Q: The target is bleomycin resistance protein: MDYQTVIPEFVVSNIEKSRHFYCDLLGFSVEYERPEEKFLFLSLEDCQLMLEEGSAEELAQLTYPFGRGVNISFGIEDVPQLHQKLLEADYPIHRPLTKREFRVGDSFIYPHEFAILDPDGYFLRFSE

The starting nanobody, numbered sequentially along its chain, is: EVQLVESGGGLVQAGGSLRLSCVASGIIIELYIMAWYRQPPGNERDWVATIDREGTEYADSVKGRFTVSRDNAKNTLYLQMNSLEPEDTATYYCWDQHNMIWGQGTLVTVSS

Computed backbone of the complex, before any changes:
Amino acid sequence: MDYQTVIPEFVVSNIEKSRHFYCDLLGFSVEYERPEEKFLFLSLEDCQLMLEEGSAEELAQLTYPFGRGVNISFGIEDVPQLHQKLLEADYPIHRPLTKREFRVGDSFIYPHEFAILDPDGYFLRFSE
Amino acid sequence: EVQLVESGGGLVQAGGSLRLSCVASGIIIELYIMAWYRQPPGNERDWVATIDREGTEYADSVKGRFTVSRDNAKNTLYLQMNSLEPEDTATYYCWDQHNMIWGQGTLVTVSS
């Protein structure tokens, strides 16, 4: 497994709830884990994400939603397919699937994108 | 063990008002991200409003007309809907983000 140069880590309130969300619902794979630390290293295609359940002290200093001021954009190959999987699982879409317009220098790109929240309120975007 | 039960839906004329309730059990709604979604006939569920400890947020289509609130003593989430339009016709659901649970829904029909 090749590690990315930057790998985000989320503090989560319940590692098993997050495991279900990321792995069972979103299709992330567990690359490795440290169960005694309630830690998961996850991947989806080339995207990598670490999760660790917060200690009682850490969680006492946090309020929902977690990750205020930050969102994560995951680049994946088949955004409409993941969107459809979430609809079939009856999971709410926070920002609907749309074709976005982004200026890149003197031109534009038009990726499809949607957004959801994870169980702790982390804002997740999925784009092409 | 977590349950959300919506009520307050019904038939209302355009320009009217309704208040929806979502009674929660098995959680303390004050501590969580709670939301309202709606599903118009033949369509997908659309986000309506969210309330958490930091405040409230609304979809553009309802901003200024709808107000989400909660009564922590009754463990109840509310959606006050004013100036209703036929386009607001939908089944309204409450959602518990943390436990990933829907209520059963309550139907709102707005007639002209």
């Amino acid at each position: 497994m090749d590690y990315q140069t930057v790998i985000p880590e989320f503090v989560v309130s319940n590692i098993e709830k997050s495991r279900h969300f990321y792995c069972d619902l979103l299709g992330f794979s567990v690359e490795y884990e440290r169960p005694e630390e309630k830690f998961l290293f996850l991947s989806l295609e080339d995207c990598q994400l670490m999760l660790e359940e917060g200690s009682a002290e850490e969680l006492a200093q946090l309020t929902y939603p977690f990750g205020r001021g930050v969102n994560i954009s995951f680049g994946i190959e088949d955004v409409p397919q993941l969107h459809q999987k979430l609809l079939e699982a009856d999971y709410p879409i926070h920002r609907p699937l749309t074709k976005r317009e982004f200026r890149v220098g003197d031109s534009f790109i038009y990726p499809h994108e949607f957004a959801i929240l994870d169980p702790d309120g982390y804002f997740l975007r999925f784009s092409e | 063990e977590v349950q959300l039960v919506e009520s307050g839906g019904g038939l209302v004329q355009a320009g009217g008002s309704l208040r929806l309730s979502c009674v929660a059990s098995g959680i303390i709604i004050e501590l969580y991200i709670m939301a309202w979604y709606r599903q118009p006939p033949g369509n997908e569920r659309d986000w309506v409003a969210t309330i958490d400890r930091e405040g409230t947020e609304y979809a553009d289509s309802v901003k200024g007309r709808f107000t989400v609130s909660r009564d922590n003593a009754k463990n109840t989430l509310y959606l006050q809907m004013n100036s209703l339009e036929p386009e607001d016709t939908a089944t309204y659901y409450c959602w518990d983000q943390h436990n990933m649970i829907w209520g059963q829904g309550t139907l709102v029909t707005v007639s002209s």

A: Every structure and every effect on binding described here comes from computation, not experiment.

Q: Binder Arg53, in CDR2, only grazes target Thr63 and Tyr64. Would Arg53His disrupt binding?

A: No, predicted binding looks undisturbed. The histidine rests against target Thr63, apparently to little benefit, so the starting design remains the baseline.

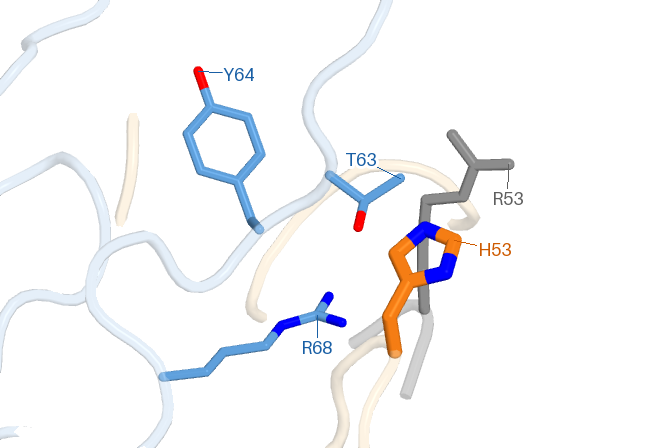
Arg53His near target Thr63, Tyr64 and Arg68, with the old side chain gray, the new one orange and target residues blue. Each close-up shows one of several predicted models, with close polar atoms joined by dashes; a bond that most other predictions lack is treated as absent in the text.

Q: In CDR3, Gln97 touches target Leu117 and hydrogen-bonds to Tyr91 and the backbone of Leu117 and Asp118. Binder His98 hydrogen-bonds to target Lys17 and Tyr64. Would Gln97Leu/His98Glu hold the target more firmly?

A: No, far less firmly, by prediction. No reliable binding position emerges. Losing those hydrogen bonds may be responsible, though the two mutations' effects cannot be separated.

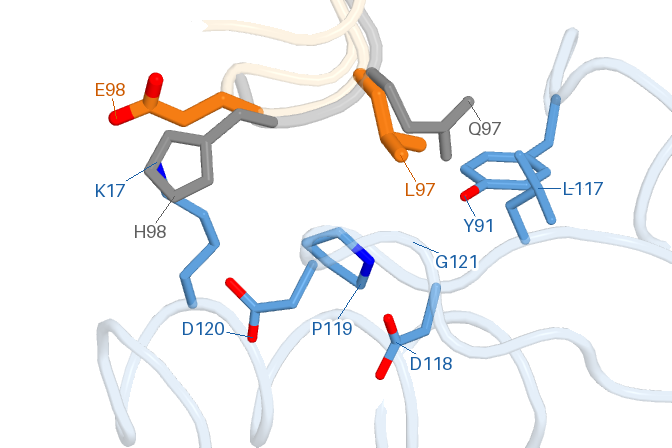
Gln97Leu/His98Glu overlaid on the baseline pose, with target Lys17, Tyr91, Leu117 and Asp118.

Q: Binder Tyr32, in CDR1, lies against target Tyr64, while binder Gln97 makes those hydrogen bonds. How does Tyr32Asn/Gln97Tyr change affinity?

A: It is predicted to raise it, and this mutant becomes the baseline. Asn32 makes no lasting contact, while Tyr97 sits against target Leu117. Covering that hydrophobic side chain with a ring may outweigh the lost hydrogen bonds, but either mutation could contribute.

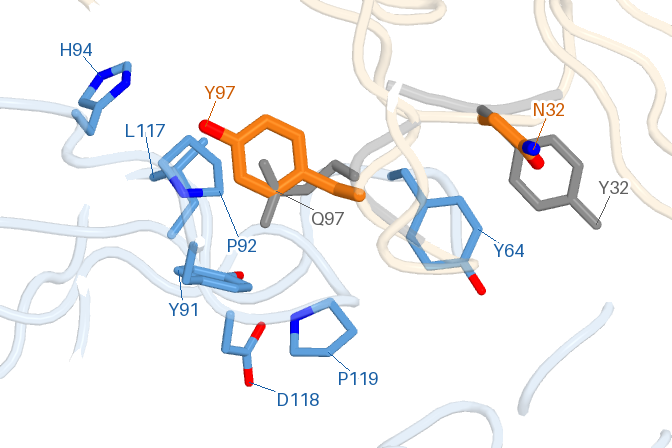
Tyr32Asn/Gln97Tyr with target Tyr64, Tyr91, Pro92 and Leu117.

Q: In CDR2, Glu54 hydrogen-bonds to target Thr63 and touches Arg68, and binder Glu57 forms a salt bridge with target Arg95. Should Glu54Trp/Glu57Tyr bind less well than the baseline?

A: Yes, much weaker binding is expected, and the nanobody cannot be placed with confidence. Replacing two acidic residues with bulky rings probably suits these positively charged arginines poorly.

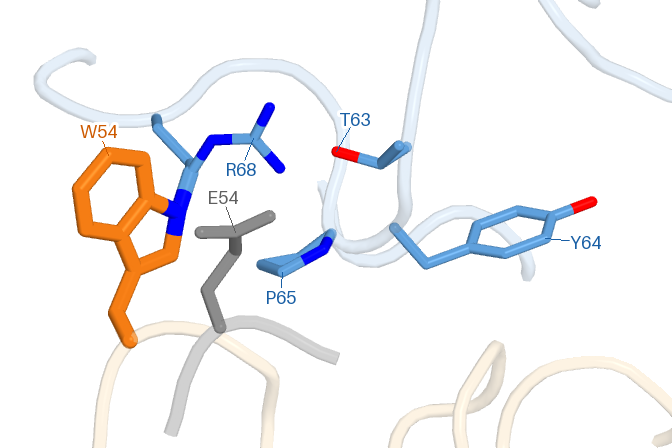
Glu54Trp beside target Thr63, Tyr64, Pro65 and Arg68.

Q: Glu54His/His98Trp replaces that same Glu54 along with binder His98, which leans on target Tyr64 and hydrogen-bonds through its backbone to Lys17. Would this disrupt binding?

A: Yes, predicted binding is severely disrupted, with no dependable model of the complex. Tryptophan may be too large here, or the acid at 54 may be missed.

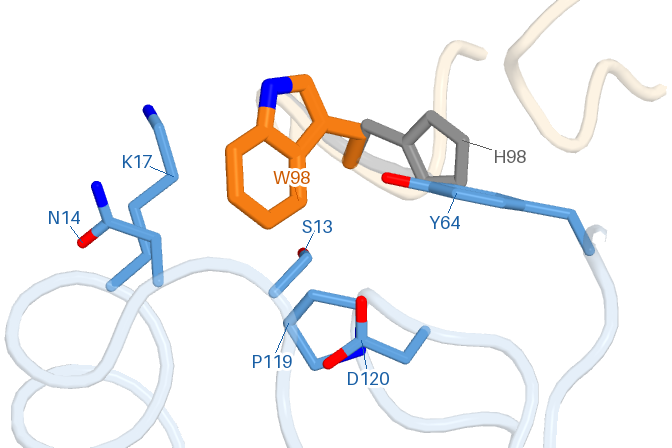
His98Trp with target Lys17, Tyr64, Pro119 and Asp120.

Q: Binder Tyr97 contacts target Leu117. With Tyr97Phe, would the nanobody hold on more firmly?

A: No, the computed hold is less firm. Phenylalanine still meets target Leu117, so the hydroxyl seems to matter, although the contacts do not show why.

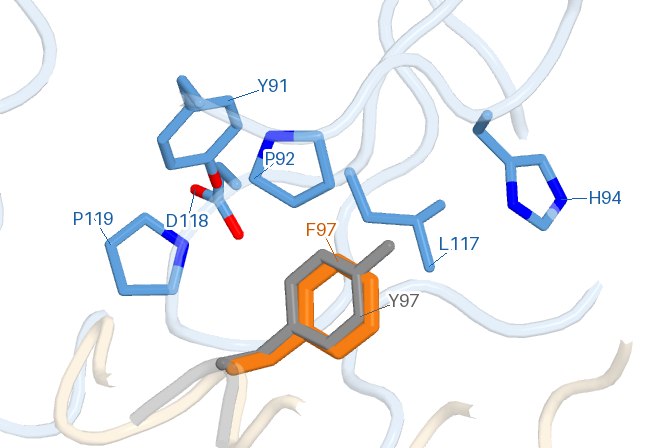
Tyr97Phe among target Tyr91, Pro92, His94 and Leu117.

Q: How does Tyr97Met, replacing the same ring against target Leu117, change affinity?

A: It lowers predicted affinity sharply, leaving no well-defined bound arrangement. Methionine is hydrophobic but flexible, and probably cannot stand in for a broad, rigid ring.

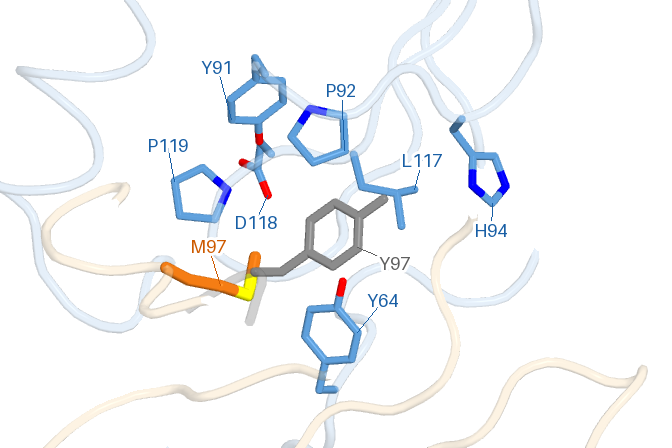
Tyr97Met with target Tyr64, Tyr91, Leu117 and Pro119.

Q: Met100, in CDR3, nestles against target Phe21, Tyr91 and Pro119. Would one expect Met100Ile to bind less well?

A: Yes, far weaker binding is expected, and the binder's placement becomes uncertain. Isoleucine branches next to the backbone and may fit this hydrophobic patch less well than the longer, unbranched methionine.

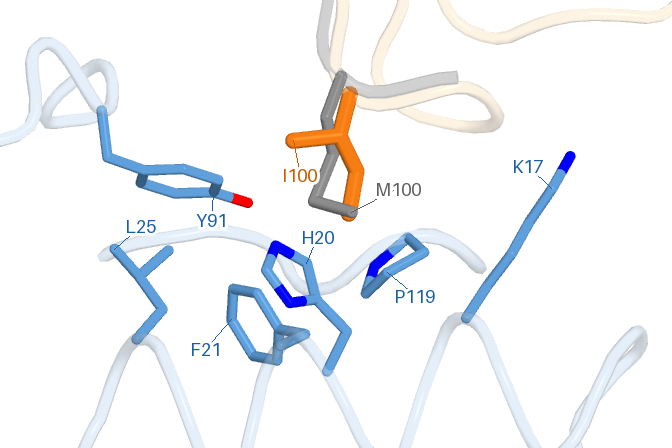
Met100Ile near target Phe21, Leu25, Tyr91 and Pro119.

Q: Back at binder Tyr97 and its contact with target Leu117, would Tyr97Leu disrupt binding?

A: Yes, badly, according to the prediction, which finds no convincing complex. As with methionine, hydrophobicity without an aromatic ring appears insufficient.

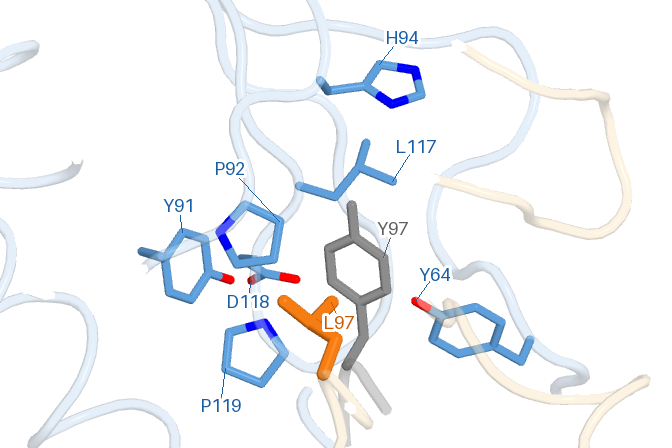
Tyr97Leu with target Tyr91, Pro92, Leu117 and Pro119.

Q: Asp52, in CDR2, touches target Pro65. Would Asp52Ile give a firmer hold?

A: No, the modelled hold is about as firm as before, so Asp52 stays. Isoleucine keeps the proline contact. Binder Tyr37 gains a hydrogen bond to the backbone of target Ile93 and binder Tyr97 reaches target Tyr91, but binder Glu54 loses target Thr63 and Arg68. These shifts may cancel.

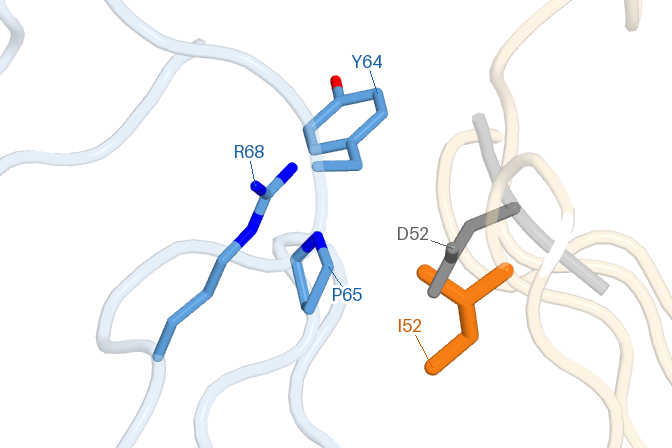
Asp52Ile beside target Tyr64, Pro65 and Arg68.

Q: Ile33, in CDR1, presses against target Tyr64 and Pro65. What does Ile33Leu do to affinity?

A: It is predicted to raise it, and Leu33 joins the baseline. The leucine only brushes target Tyr64, Leu117 and Gly121, while binder Tyr97 gains contact with target Pro119. Binder Glu54 loses its hydrogen bond to target Thr63, and binder Glu57 its salt bridge. The loops may settle differently, but the contacts do not clearly explain the gain.

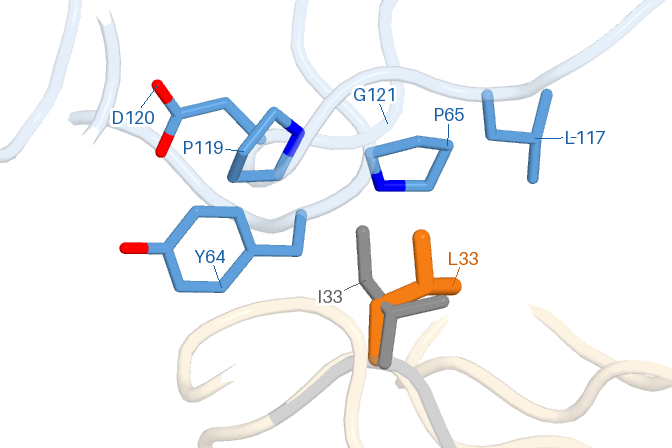
Ile33Leu with target Tyr64, Pro65, Leu117 and Gly121.

Q: Binder Leu31 skims target Tyr64, and binder Tyr97 now lies on target Leu117 and Pro119. Should Leu31Met/Tyr97Glu bind less well than the baseline?

A: Yes, much weaker binding is anticipated, with no trustworthy placement. Glutamate is the likelier cause, since it removes the ring and brings a charge to a hydrophobic surface, though Met31 could contribute.

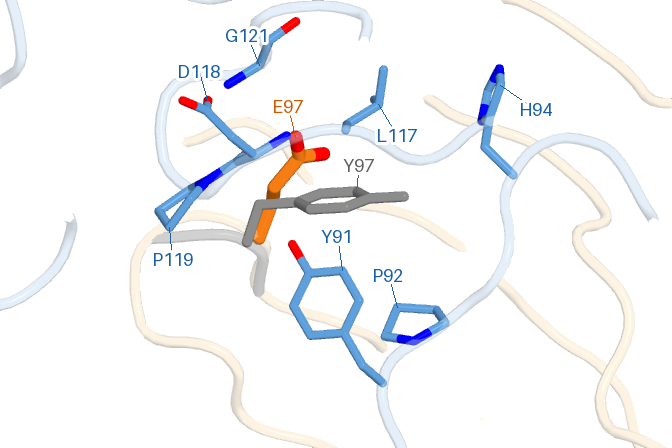
Tyr97Glu overlaid on the baseline pose, with target Tyr91, Leu117 and Pro119.

Q: Binder Ile29 has no persistent target contact, while His98 still meets target Lys17 and Tyr64. Would Ile29Val/His98Asn disrupt binding?

A: No, it enhances predicted binding, and both mutations enter the baseline. Asn98 keeps the histidine's contacts and adds a hydrogen bond to the backbone of target Pro119. That proline trades binder Tyr97 for Met100, and binder Leu33 reaches target Pro65. Val29 still makes no steady contact, so the new hydrogen bond is a plausible explanation, though Asn98 is not tested alone.

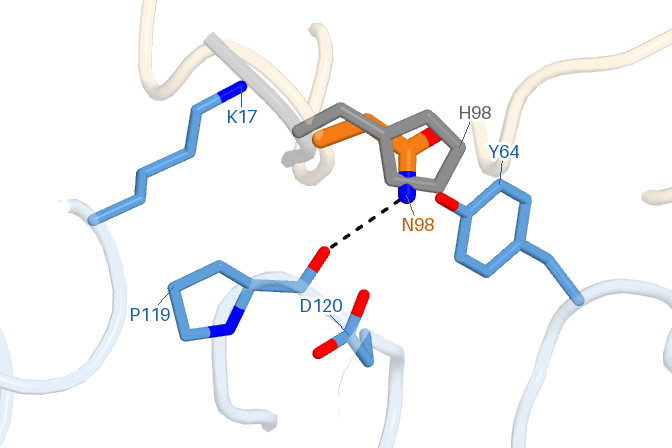
His98Asn with target Lys17, Tyr64, Pro119 and Asp120.

Q: Binder Tyr97 touches target Leu117, and binder Asn98 engages target Lys17, Tyr64 and Pro119. Would Tyr97Gln/Asn98Gly hold on more firmly?

A: No, far less firmly in the prediction. Gln97 recovers its original hydrogen bonds and binder Leu33 meets target Leu117, but Gly98 scarcely reaches the asparagine's partners, and binder Trp47 loses target His94. The restored bonds apparently cannot make up for losing both the ring and the asparagine side chain.

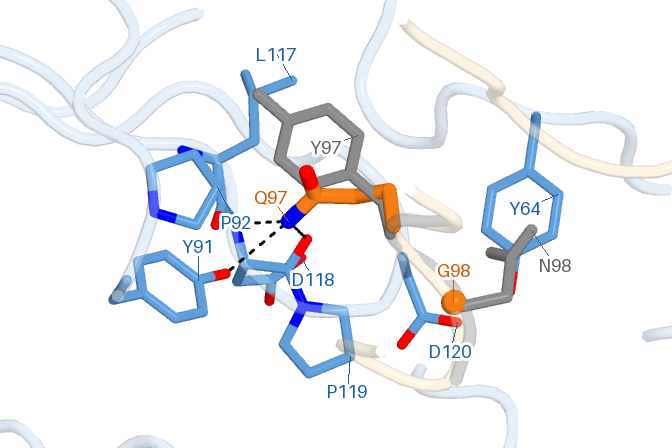
Tyr97Gln/Asn98Gly with target Tyr64, Tyr91, Leu117, Asp118 and Pro119.

Q: Trp95, in CDR3, rests on target Tyr91 and Pro92. How does Trp95Ser change affinity?

A: Predicted affinity falls steeply, and no clear binding position remains. Small, polar serine probably leaves bare the tyrosine and proline surface that tryptophan covers.

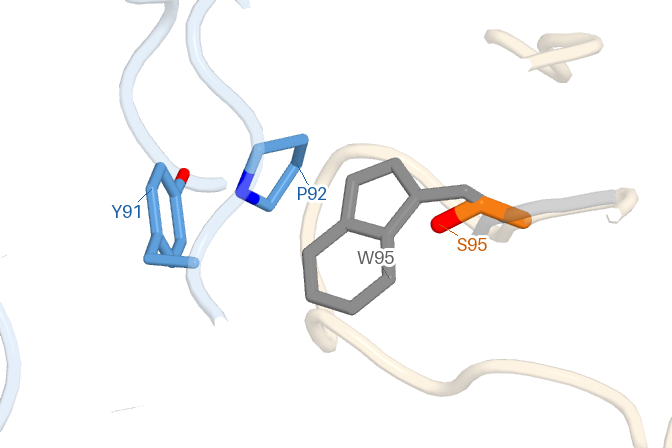
Trp95Ser overlaid on the baseline pose, with target Tyr91 and Pro92.

Q: Binder Asp52 now forms a salt bridge with target Arg68 as well as touching Pro65. Would one expect Asp52Tyr to bind less well?

A: No, comparable binding is expected, and the baseline keeps Asp52. Tyrosine lies against target Tyr64, Pro65 and Arg68, and this broader contact may offset the lost salt bridge.

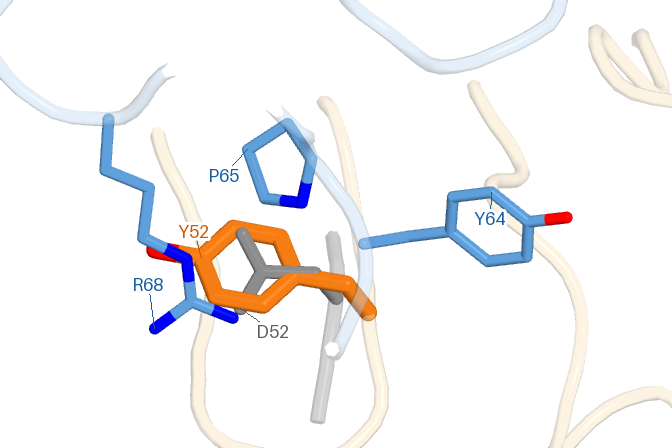
Asp52Tyr beside target Tyr64, Pro65 and Arg68.

Q: Binder Met100 contacts target Phe21, Tyr91 and Pro119. Would Met100Leu disrupt binding?

A: Yes, predicted binding weakens. Leucine keeps target Tyr91 and Pro119 but loses Phe21. Together with the larger drop for isoleucine, this suggests that methionine's reach and unbranched shape matter.

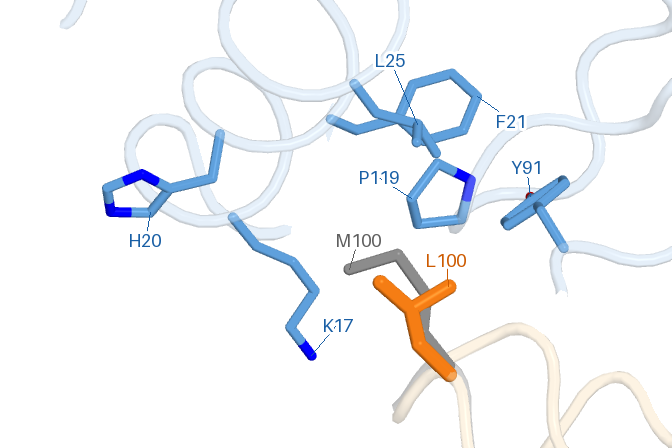
Met100Leu near target Phe21, Leu25, Tyr91 and Pro119.

Q: Which design comes out best overall?

A: Ile29Val/Tyr32Asn/Ile33Leu/Gln97Tyr/His98Asn, which is predicted to bind far better than the starting nanobody and has a confidently modelled interface. Its sequence is: EVQLVESGGGLVQAGGSLRLSCVASGIIVELNLMAWYRQPPGNERDWVATIDREGTEYADSVKGRFTVSRDNAKNTLYLQMNSLEPEDTATYYCWDYNNMIWGQGTLVTVSS

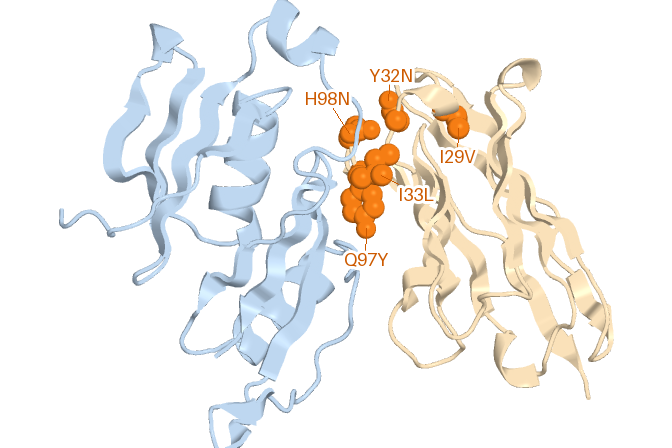
The final complex, with the target pale blue, the binder pale orange and side chains that differ from the start as orange spheres.

Q: What does this target want from a binder?

A: The predictions favor a CDR3 fitted to the target's largely hydrophobic surface. That means a large aromatic Trp95 on target Tyr91 and Pro92, a tyrosine at 97 on target Leu117, and an unbranched Met100 reaching target Phe21. At 98 they favor asparagine, seen only alongside Val29, which hydrogen-bonds to target Lys17 and Pro119. In CDR1, leucine is preferred to isoleucine at 33.

Around these, binder Asn99 hydrogen-bonds to target Lys17, and framework residues Tyr37, Glu44, Arg45, Trp47 and Trp102 meet the target between Leu87 and His94, though none is varied. Binder positions 52 and 53 tolerate the substitutions tried.

The predictions argue against nonaromatic replacements for Tyr97, serine at 95 and branched side chains at 100. On the less certain evidence of paired mutations, they also disfavor glutamate, tryptophan or glycine at 98, and replacing the acids at 54 and 57 with rings.